# Mutating a minibinder against an ABM domain-containing protein

The target is an ABM domain-containing protein from Acidobacteriota.

Target sequence: MFARHVAVKLRPGTLAEFTRVMDNEILPWLRKQKGFLDAITLAVPGGREIVSVSFWDQEESAQVYNSMGYPEVLEILKKILAGTPQVRTFDVVSSTLQKVDLPKTVSSTGRGHRHGDSTTAADRAHRV

Starting binder: MYLEVIVKGVKEGKEPYRVPAEKTKDGSYYRFRITHKYTEKFIKLLYEVLSERYEVISMKLVN

Co-folded model of the target and the binder:
């Protein structure tokens, strides 16, 4: 499994608008991307700094998203952002998230369910 | 060098990616240019992803 970490600063007073755009426009579309597993978006309390981490079944899925989808996400957010986001990529080396589980015994992918068993170990891991 | 993807158009009931695409010289098709890594695995996956939404005509490396 592979993670895409995006750090960016918002323009003053735009957190509510950013959250609305993420929840209503970006995340519903992002959920449909091939190999997308899950995402979390964090804000510094009382600040303007955002960290968004997305999780992908493999590096190539995140690379396809980076080529085809990410540029348009930036365009949607351009009036809200106060600079160029910093993108970093990571292997997932440990996780307790149901959709982002690491394999202890590598086997097949899930059987058409994403949360049916919260104790299931991750199916696979990716390295950067 | 880049990966050139030629598509005929968006499939019925599908939404296009918002990545800019150029019309070909004859105006019949659209071109995407991708400057990312070109592993066989990446190219195969990109074809699968694009084929869900577009009629893909060709994918090739261009110098």
């Amino acid at each position: 499994m592979f993670a895409r970490h995006v750090a960016v600063k918002l323009r003053p007073g735009t957190l509510a608008e950013f959250t609305r755009v993420m929840d209503n426009e970006i995340l519903p579309w992002l959920r449909k991307q091939k190999g997308f597993l899950d995402a979390i978006t964090l804000a510094v309390p009382g600040g303007r700094e955002i960290v968004s981490v997305s999780f992908w079944d493999q590096e190539e899925s995140a690379q396809v998203y980076n080529s085809m989808g990410y540029p348009e996400v930036l365009e949607i957010l351009k009036k809200i952002l106060a600079g160029t986001p910093q993108v970093r990529t990571f292997d997932v080396v440990s996780s307790t998230l149901q959709k982002v589980d690491l394999p202890k015994t590598v086997s097949s992918t899930g059987r058409g369910h994403r949360h049916g068993d919260s104790t299931t170990a991750a199916d696979r891991a990716h390295r950067v | 060098m880049y990966l050139e993807v030629i598509v005929k158009g968006v499939k019925e009931g599908k939404e296009p990616y918002r990545v800019p695409a150029e019309k070909t010289k004859d105006g019949s098709y659209y071109r995407f240019r991708i400057t990312h890594k070109y592993t066989e695995k990446f190219i195969k996956l990109l074809y699968e992803v694009l084929s869900e939404r577009y009629e893909v005509i060709s994918m090739k490396l261009v110098n």

None of these binders has been made or assayed, so every structure and every effect on binding is a prediction.

## The binder's loop and strand near target Gln63 and Met68

The mutation p.Lys37Val seems to enhance predicted affinity. The binder's Lys37, in a loop, only grazes target Gln63, and valine makes no lasting contact at all. However, binder Tyr38 takes over from His36 in packing against Gln63, so the β-branched valine may act indirectly, by shaping the loop. This design becomes the parent, the best so far and the base for further mutations.

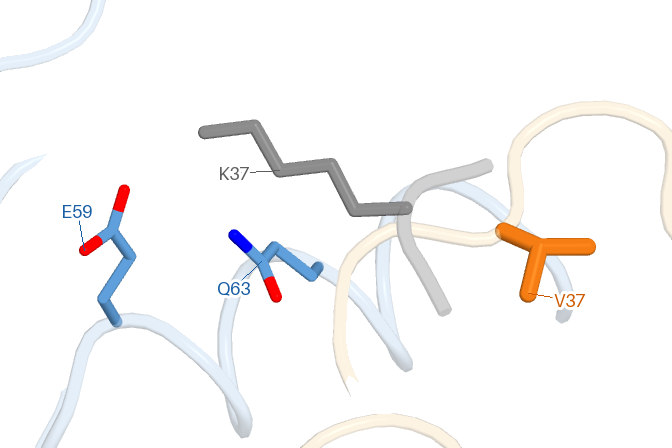
The p.Lys37Val site near target Glu59 and Gln63, with the old side chain in gray, the new one in orange and target residues in blue. Here and below, any dashes link polar atoms that lie close in one sampled model; the description keeps to bonds found in a majority of the models.

The model suggests that p.Ile34Tyr leaves affinity lower than before. Ile34, on the binder's second strand, just brushes target Ser67 and Met68. With tyrosine there, the binder cannot be placed on the target with confidence, perhaps because the ring needs more room than the site offers. The parent stays.

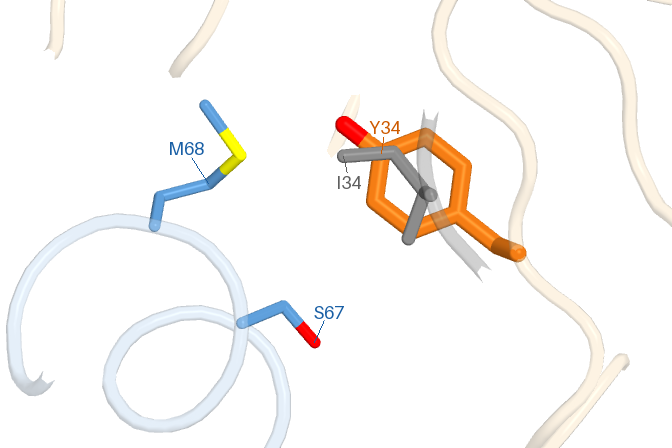
The p.Ile34Tyr site with target Ser67 and Met68.

## The binder's helix and the loop around residue 17

Were the binder to take on p.Leu45Glu, the expected result would be an improvement in binding. Leu45, on the binder's helix, rests against target Glu60, Ser61 and Val64. Glutamate still packs against Glu60 and Val64, and adds a salt bridge to target Lys34 and a hydrogen bond to Gln58. It probably suits this partly polar spot because its carbon stem covers the valine while its charged tip finds partners. Glu45 is carried forward.

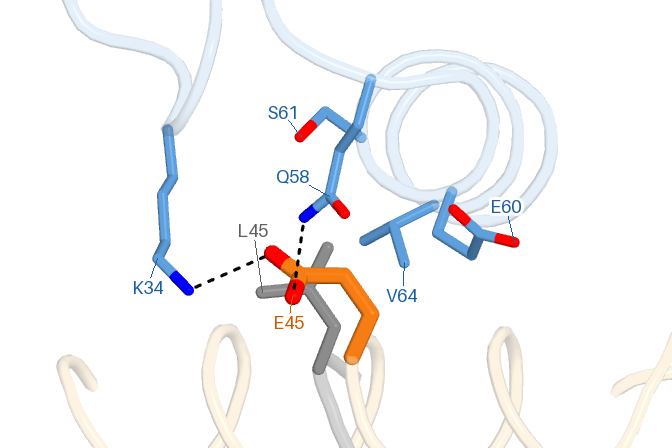
The p.Leu45Glu site with target Lys34, Gln58, Glu60, Ser61 and Val64.

The triple mutation p.Tyr17Phe/p.Pro20Ser/p.Phe42Tyr seems to enhance modelled affinity greatly. In the binder's loop, Phe17 keeps the tyrosine's contact with target Met68 and adds Gly69, while Ser20 skims target Ser67, Pro71 and Glu72 where proline had no stable contact. On the helix, Tyr42 lies against target Gln63 and Val64 as phenylalanine did, and its hydroxyl hydrogen-bonds to Ser67.

Elsewhere, binder Val19 picks up target Glu75 and binder Arg53 hydrogen-bonds to target Gln33, although binder Arg18 stops packing against Glu72. The gain cannot be assigned to any one mutation, and all three pass into the new parent.

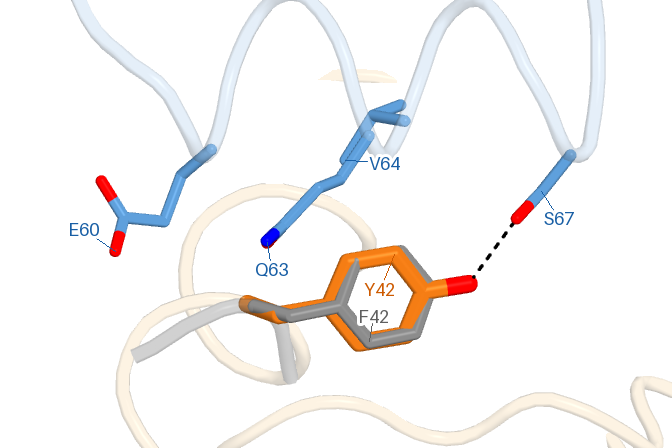
The p.Phe42Tyr site with target Glu60, Gln63, Val64 and Ser67.

The model suggests that p.Phe17Leu/p.Val19Phe/p.Tyr42Phe leaves affinity far lower than before. The binder shifts on the target, and its Leu17 touches Met68 and Glu72 but not Gly69. Phe19 retains valine's contacts with target Glu72 and Glu75 but loses Pro71, and Phe42 has no hydroxyl for target Ser67. Binder Ser20 gains hydrogen bonds to target Met68 and Glu72, while binder Arg53 lets go of Gln33. This design cannot separate the three effects, and the parent is kept.

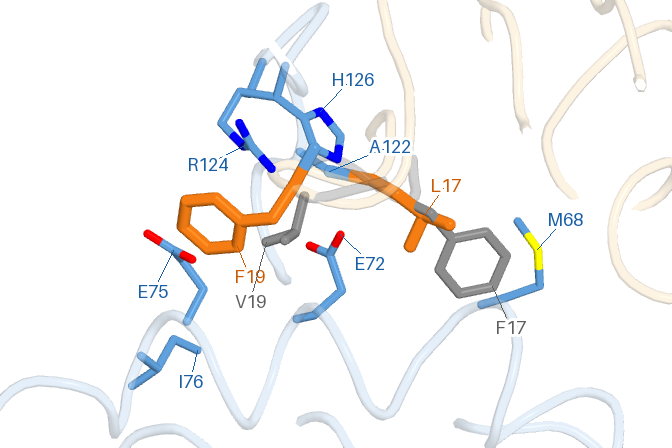
The p.Val19Phe and p.Phe17Leu sites, with the old binder laid onto the new pose, near target residues including Met68, Glu72 and Glu75.

With p.Phe17His/p.Arg18Met/p.Glu45Lys, the computed result would be a large loss of binding. The binder's His17 hydrogen-bonds to the backbone of target Met68 and trades Gly69 for Glu72. Met18 preserves arginine's hydrogen bond to Glu72, which comes from the binder's backbone. Lys45 still reaches target Gln58, Glu60 and Val64, but cannot form a salt bridge with target Lys34.

Lys34 also loses binder Glu48 and pairs with Glu52 instead, and binder Arg53 again leaves Gln33. Putting like charges together may contribute, though the loop mutations could matter as much. None is kept.

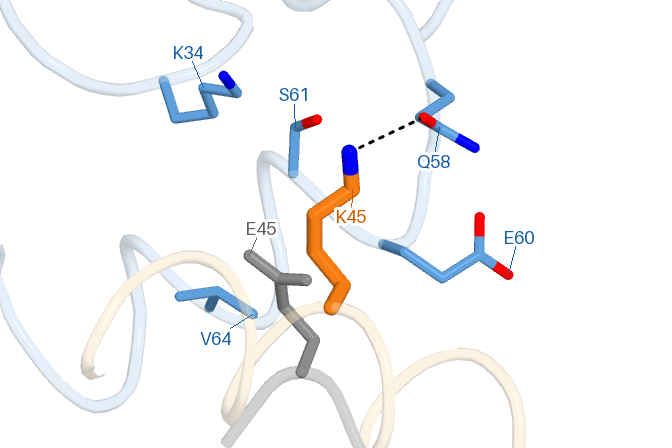
The p.Glu45Lys site with target Lys34, Gln58, Glu60, Ser61 and Val64.

On its own, p.Phe17Glu seems to diminish predicted affinity sharply. The ring's contacts with target Met68 and Gly69 vanish, and glutamate finds no stable replacement. Binder Arg18 also loses its bond to target Glu72, Val19 its contact with Glu75, and Arg53 its bond to Gln33. A carboxylate is probably a poor match for a greasy methionine with acidic Glu72 close by, so Phe17 stays.

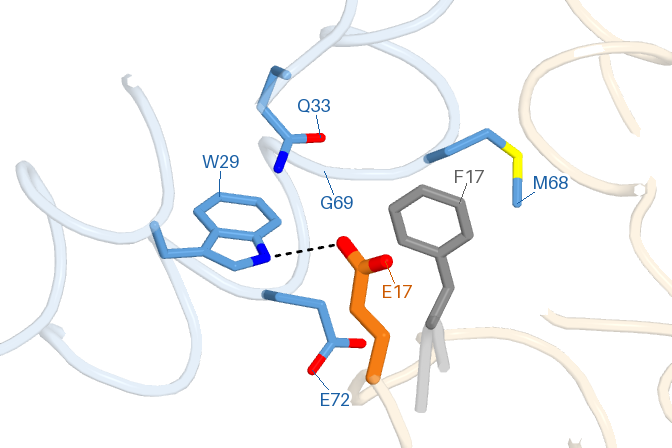
The p.Phe17Glu site with target Trp29, Gln33, Met68, Gly69 and Glu72.

The model suggests that p.Leu46Pro leaves affinity much lower than before. The binder's Leu46 covers target Val64 and Met68, and with proline no reliable complex emerges. Proline lacks both leucine's reach and the backbone NH that a helix needs, so it may damage the helix as well as the contact. The mutation is dropped.

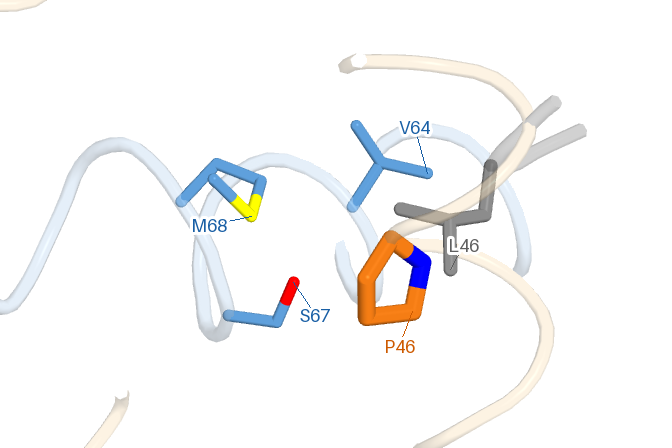
The p.Leu46Pro site with target Val64, Ser67 and Met68.

Were the binder to take on p.Phe17Leu alone, a steep loss of binding would be expected. Leucine still touches target Met68 but swaps Gly69 for Glu72, and binder Arg53 loses target Gln33. Hydrophobicity alone appears insufficient, perhaps because a broad, flat ring fits better over glycine. Phe17 is retained. This mutation could also account for the earlier Leu17 triple, leaving the effects of its Phe19 and Phe42 unsettled.

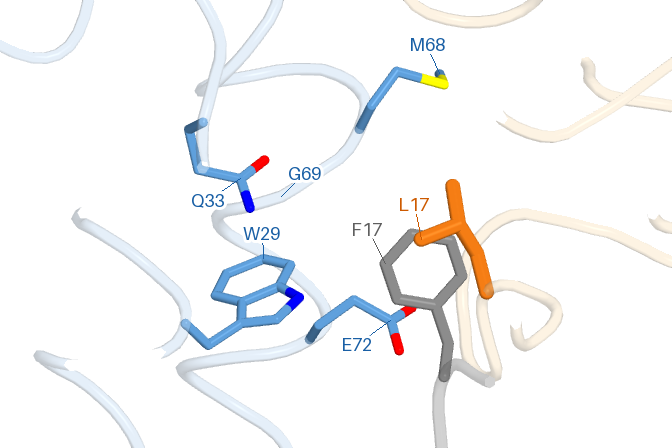
The p.Phe17Leu site with target Trp29, Gln33, Met68, Gly69 and Glu72.

## Along the target surface from Gln63 to Glu75

The combination p.Val19Leu/p.Phe32Ile/p.Tyr42Thr seems to diminish modelled affinity severely. In the parent, Val19 sits against target Pro71, Glu72 and Glu75, Phe32 on the second strand meets Met68, and Tyr42 engages Gln63, Val64 and Ser67. The mutant has no dependable bound arrangement. Losing both aromatic rings may leave gaps, but no single mutation can be blamed, and the parent stands.

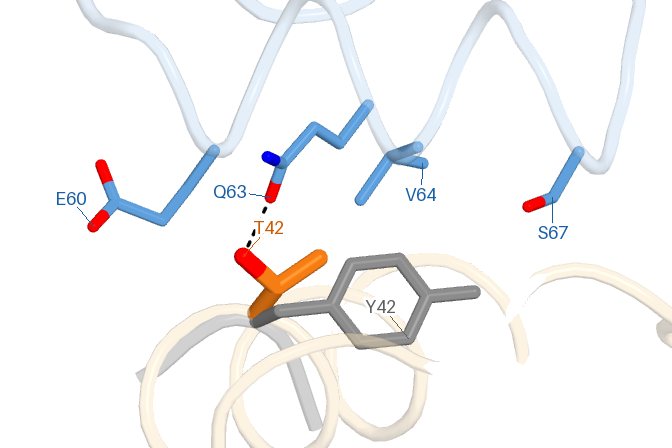
The p.Tyr42Thr site with target Glu60, Gln63, Val64 and Ser67.

The model suggests that p.Val19Lys leaves affinity far below the parent's. Like valine, lysine packs against target Pro71, Glu72 and Glu75 and keeps the backbone hydrogen bond to Glu72. Binder Ser20 even gains a bond to the backbone of target Met68. The contacts do not explain the drop, though lysine notably forms no salt bridge with either glutamate. Val19 stays.

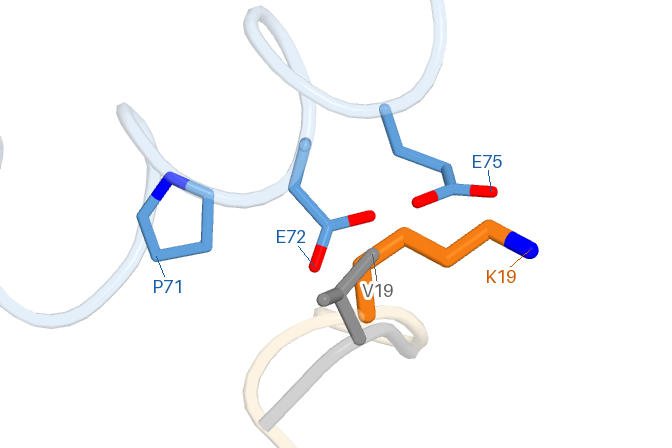
The p.Val19Lys site with target Pro71, Glu72 and Glu75.

If the binder carried p.Phe32Ser, the predicted result would be a major loss of binding. Its Phe32 packs against target Met68, and with serine the model finds no convincing way to dock it. A small polar side chain probably cannot cover the methionine, and may also support the binder's fold less well. The parent is unchanged.

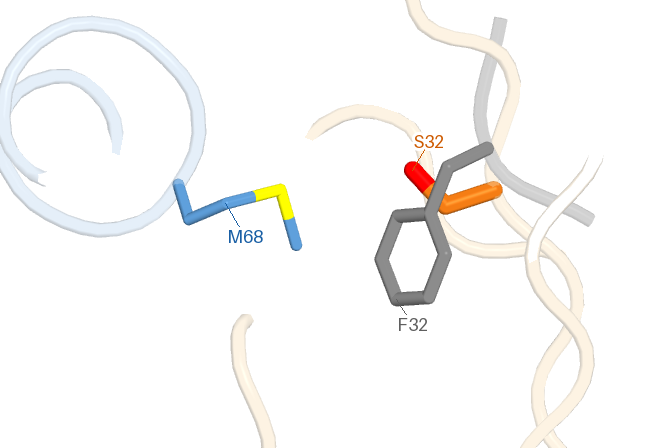
The p.Phe32Ser site with target Met68.

The mutation p.Val19Thr seems to diminish computed affinity greatly. Threonine still touches target Pro71 and Glu72, but loses Glu75 and the backbone hydrogen bond to Glu72. It is nearly valine's shape, with a hydroxyl in place of a methyl, which suggests that this loop position favors a nonpolar side chain despite its acidic neighbors. Valine is kept.

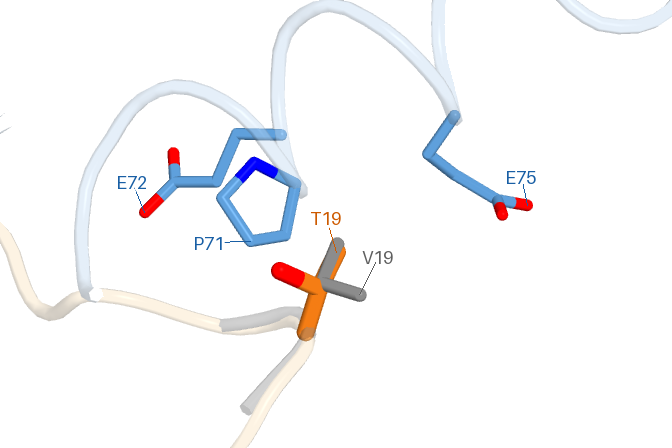
The p.Val19Thr site with target Pro71, Glu72 and Glu75.

## The binder's helix and the loop leading into it

The model suggests that p.Val49Trp leaves affinity much lower than before. The binder's Val49 fits against target Lys34 and Val64. Tryptophan keeps Val64, gives up Lys34, reaches Met68 and hydrogen-bonds to Gln33, while binder Arg53 loses its own bond to Gln33. Binder Phe17 slides from target Gly69 to Glu72, and Ser20 gains bonds to Met68 and Glu72. The bulky ring may be displacing better contacts than it creates, and it is not kept.

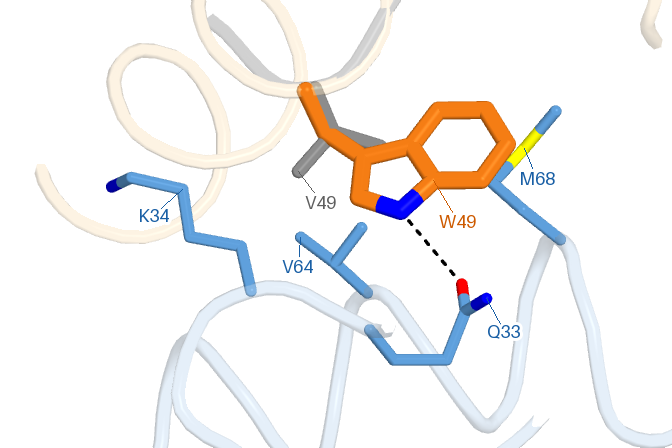
The p.Val49Trp site with target Gln33, Lys34, Val64 and Met68.

Were the binder to take on p.Tyr42Arg, the expected result would be a large loss of binding. Its Tyr42 lies on target Gln63 and Val64 and hydrogen-bonds to Ser67, whereas arginine yields no trustworthy complex. Arginine can donate hydrogen bonds too, but a flexible, charged chain probably cannot reproduce the packing that tyrosine and phenylalanine both provide. Tyr42 stays.

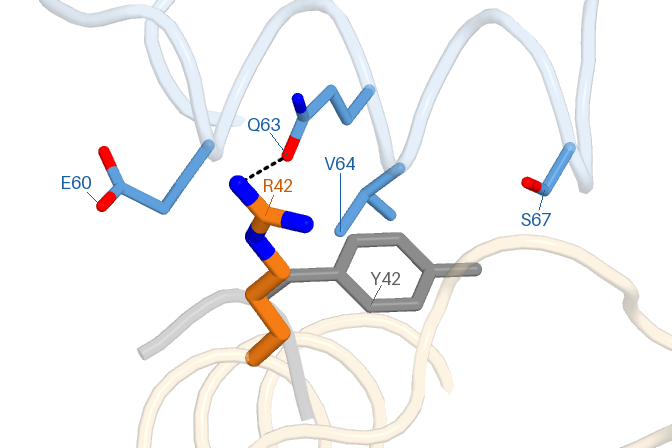
The p.Tyr42Arg site with target Glu60, Gln63, Val64 and Ser67.

The reversion p.Val37Lys seems to diminish predicted affinity sharply. Neither residue holds a contact with the target, yet with lysine, binder Tyr38 loses its packing against target Gln63 and its hydrogen bond to Asn66. This echoes the first design and supports the idea that Val37 positions its neighbor, so it is retained.

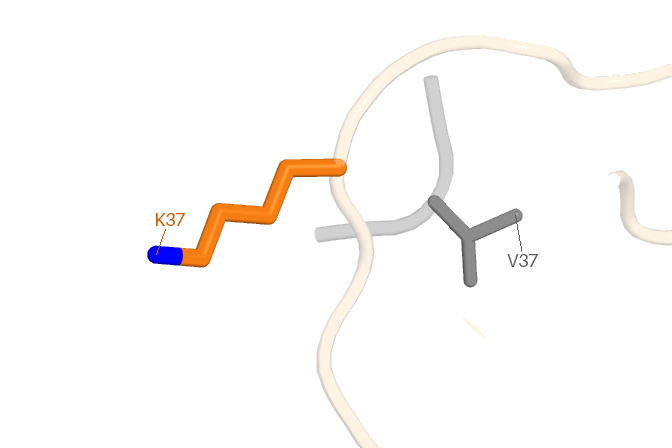
The p.Val37Lys site, with no target residue close enough to be drawn.

## The whole interface

The best design overall is p.Tyr17Phe/p.Pro20Ser/p.Lys37Val/p.Phe42Tyr/p.Leu45Glu. It is predicted to bind far better than the starting binder, with a confidently modelled interface.

Final binder: MYLEVIVKGVKEGKEPFRVSAEKTKDGSYYRFRITHVYTEKYIKELYEVLSERYEVISMKLVN

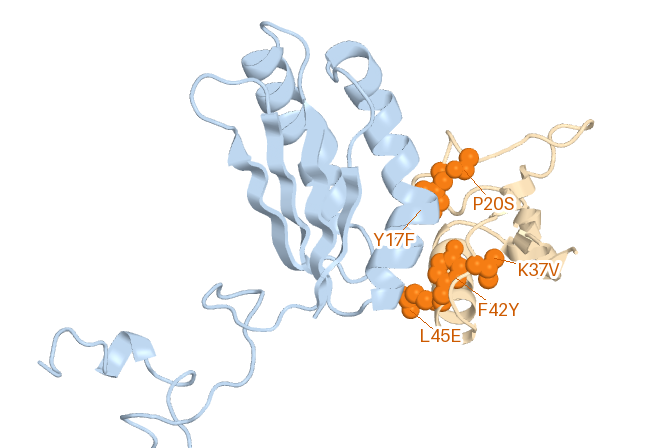
The final complex, with the target in pale blue, the binder in pale orange and side chains that differ from the start as orange spheres.

The predictions favor a nonpolar cover over target Val64, Met68 and Gly69. On the binder, that means phenylalanine at 17 and 32, leucine at 46 and a compact valine at 49. Position 42 appears to need an aromatic ring, with tyrosine also reaching target Ser67.

Around this center, the model favors glutamate at binder position 45, which joins Glu48 in pairing with target Lys34. Binder Lys41 pairs with target Glu60, and Arg53 bonds to Gln33, though neither was mutated. In the binder's loops, valine is preferred at 19, against target Pro71, Glu72 and Glu75, and at 37, where it seems to help Tyr38 meet target Gln63 and Asn66.

The predictions argue against leucine or glutamate at binder position 17, lysine or threonine at 19, serine at 32, lysine at 37 and arginine at 42. They also disfavor proline at 46 and bulky rings at 34 or 49, even when, as with Trp49, the ring brings new contacts of its own.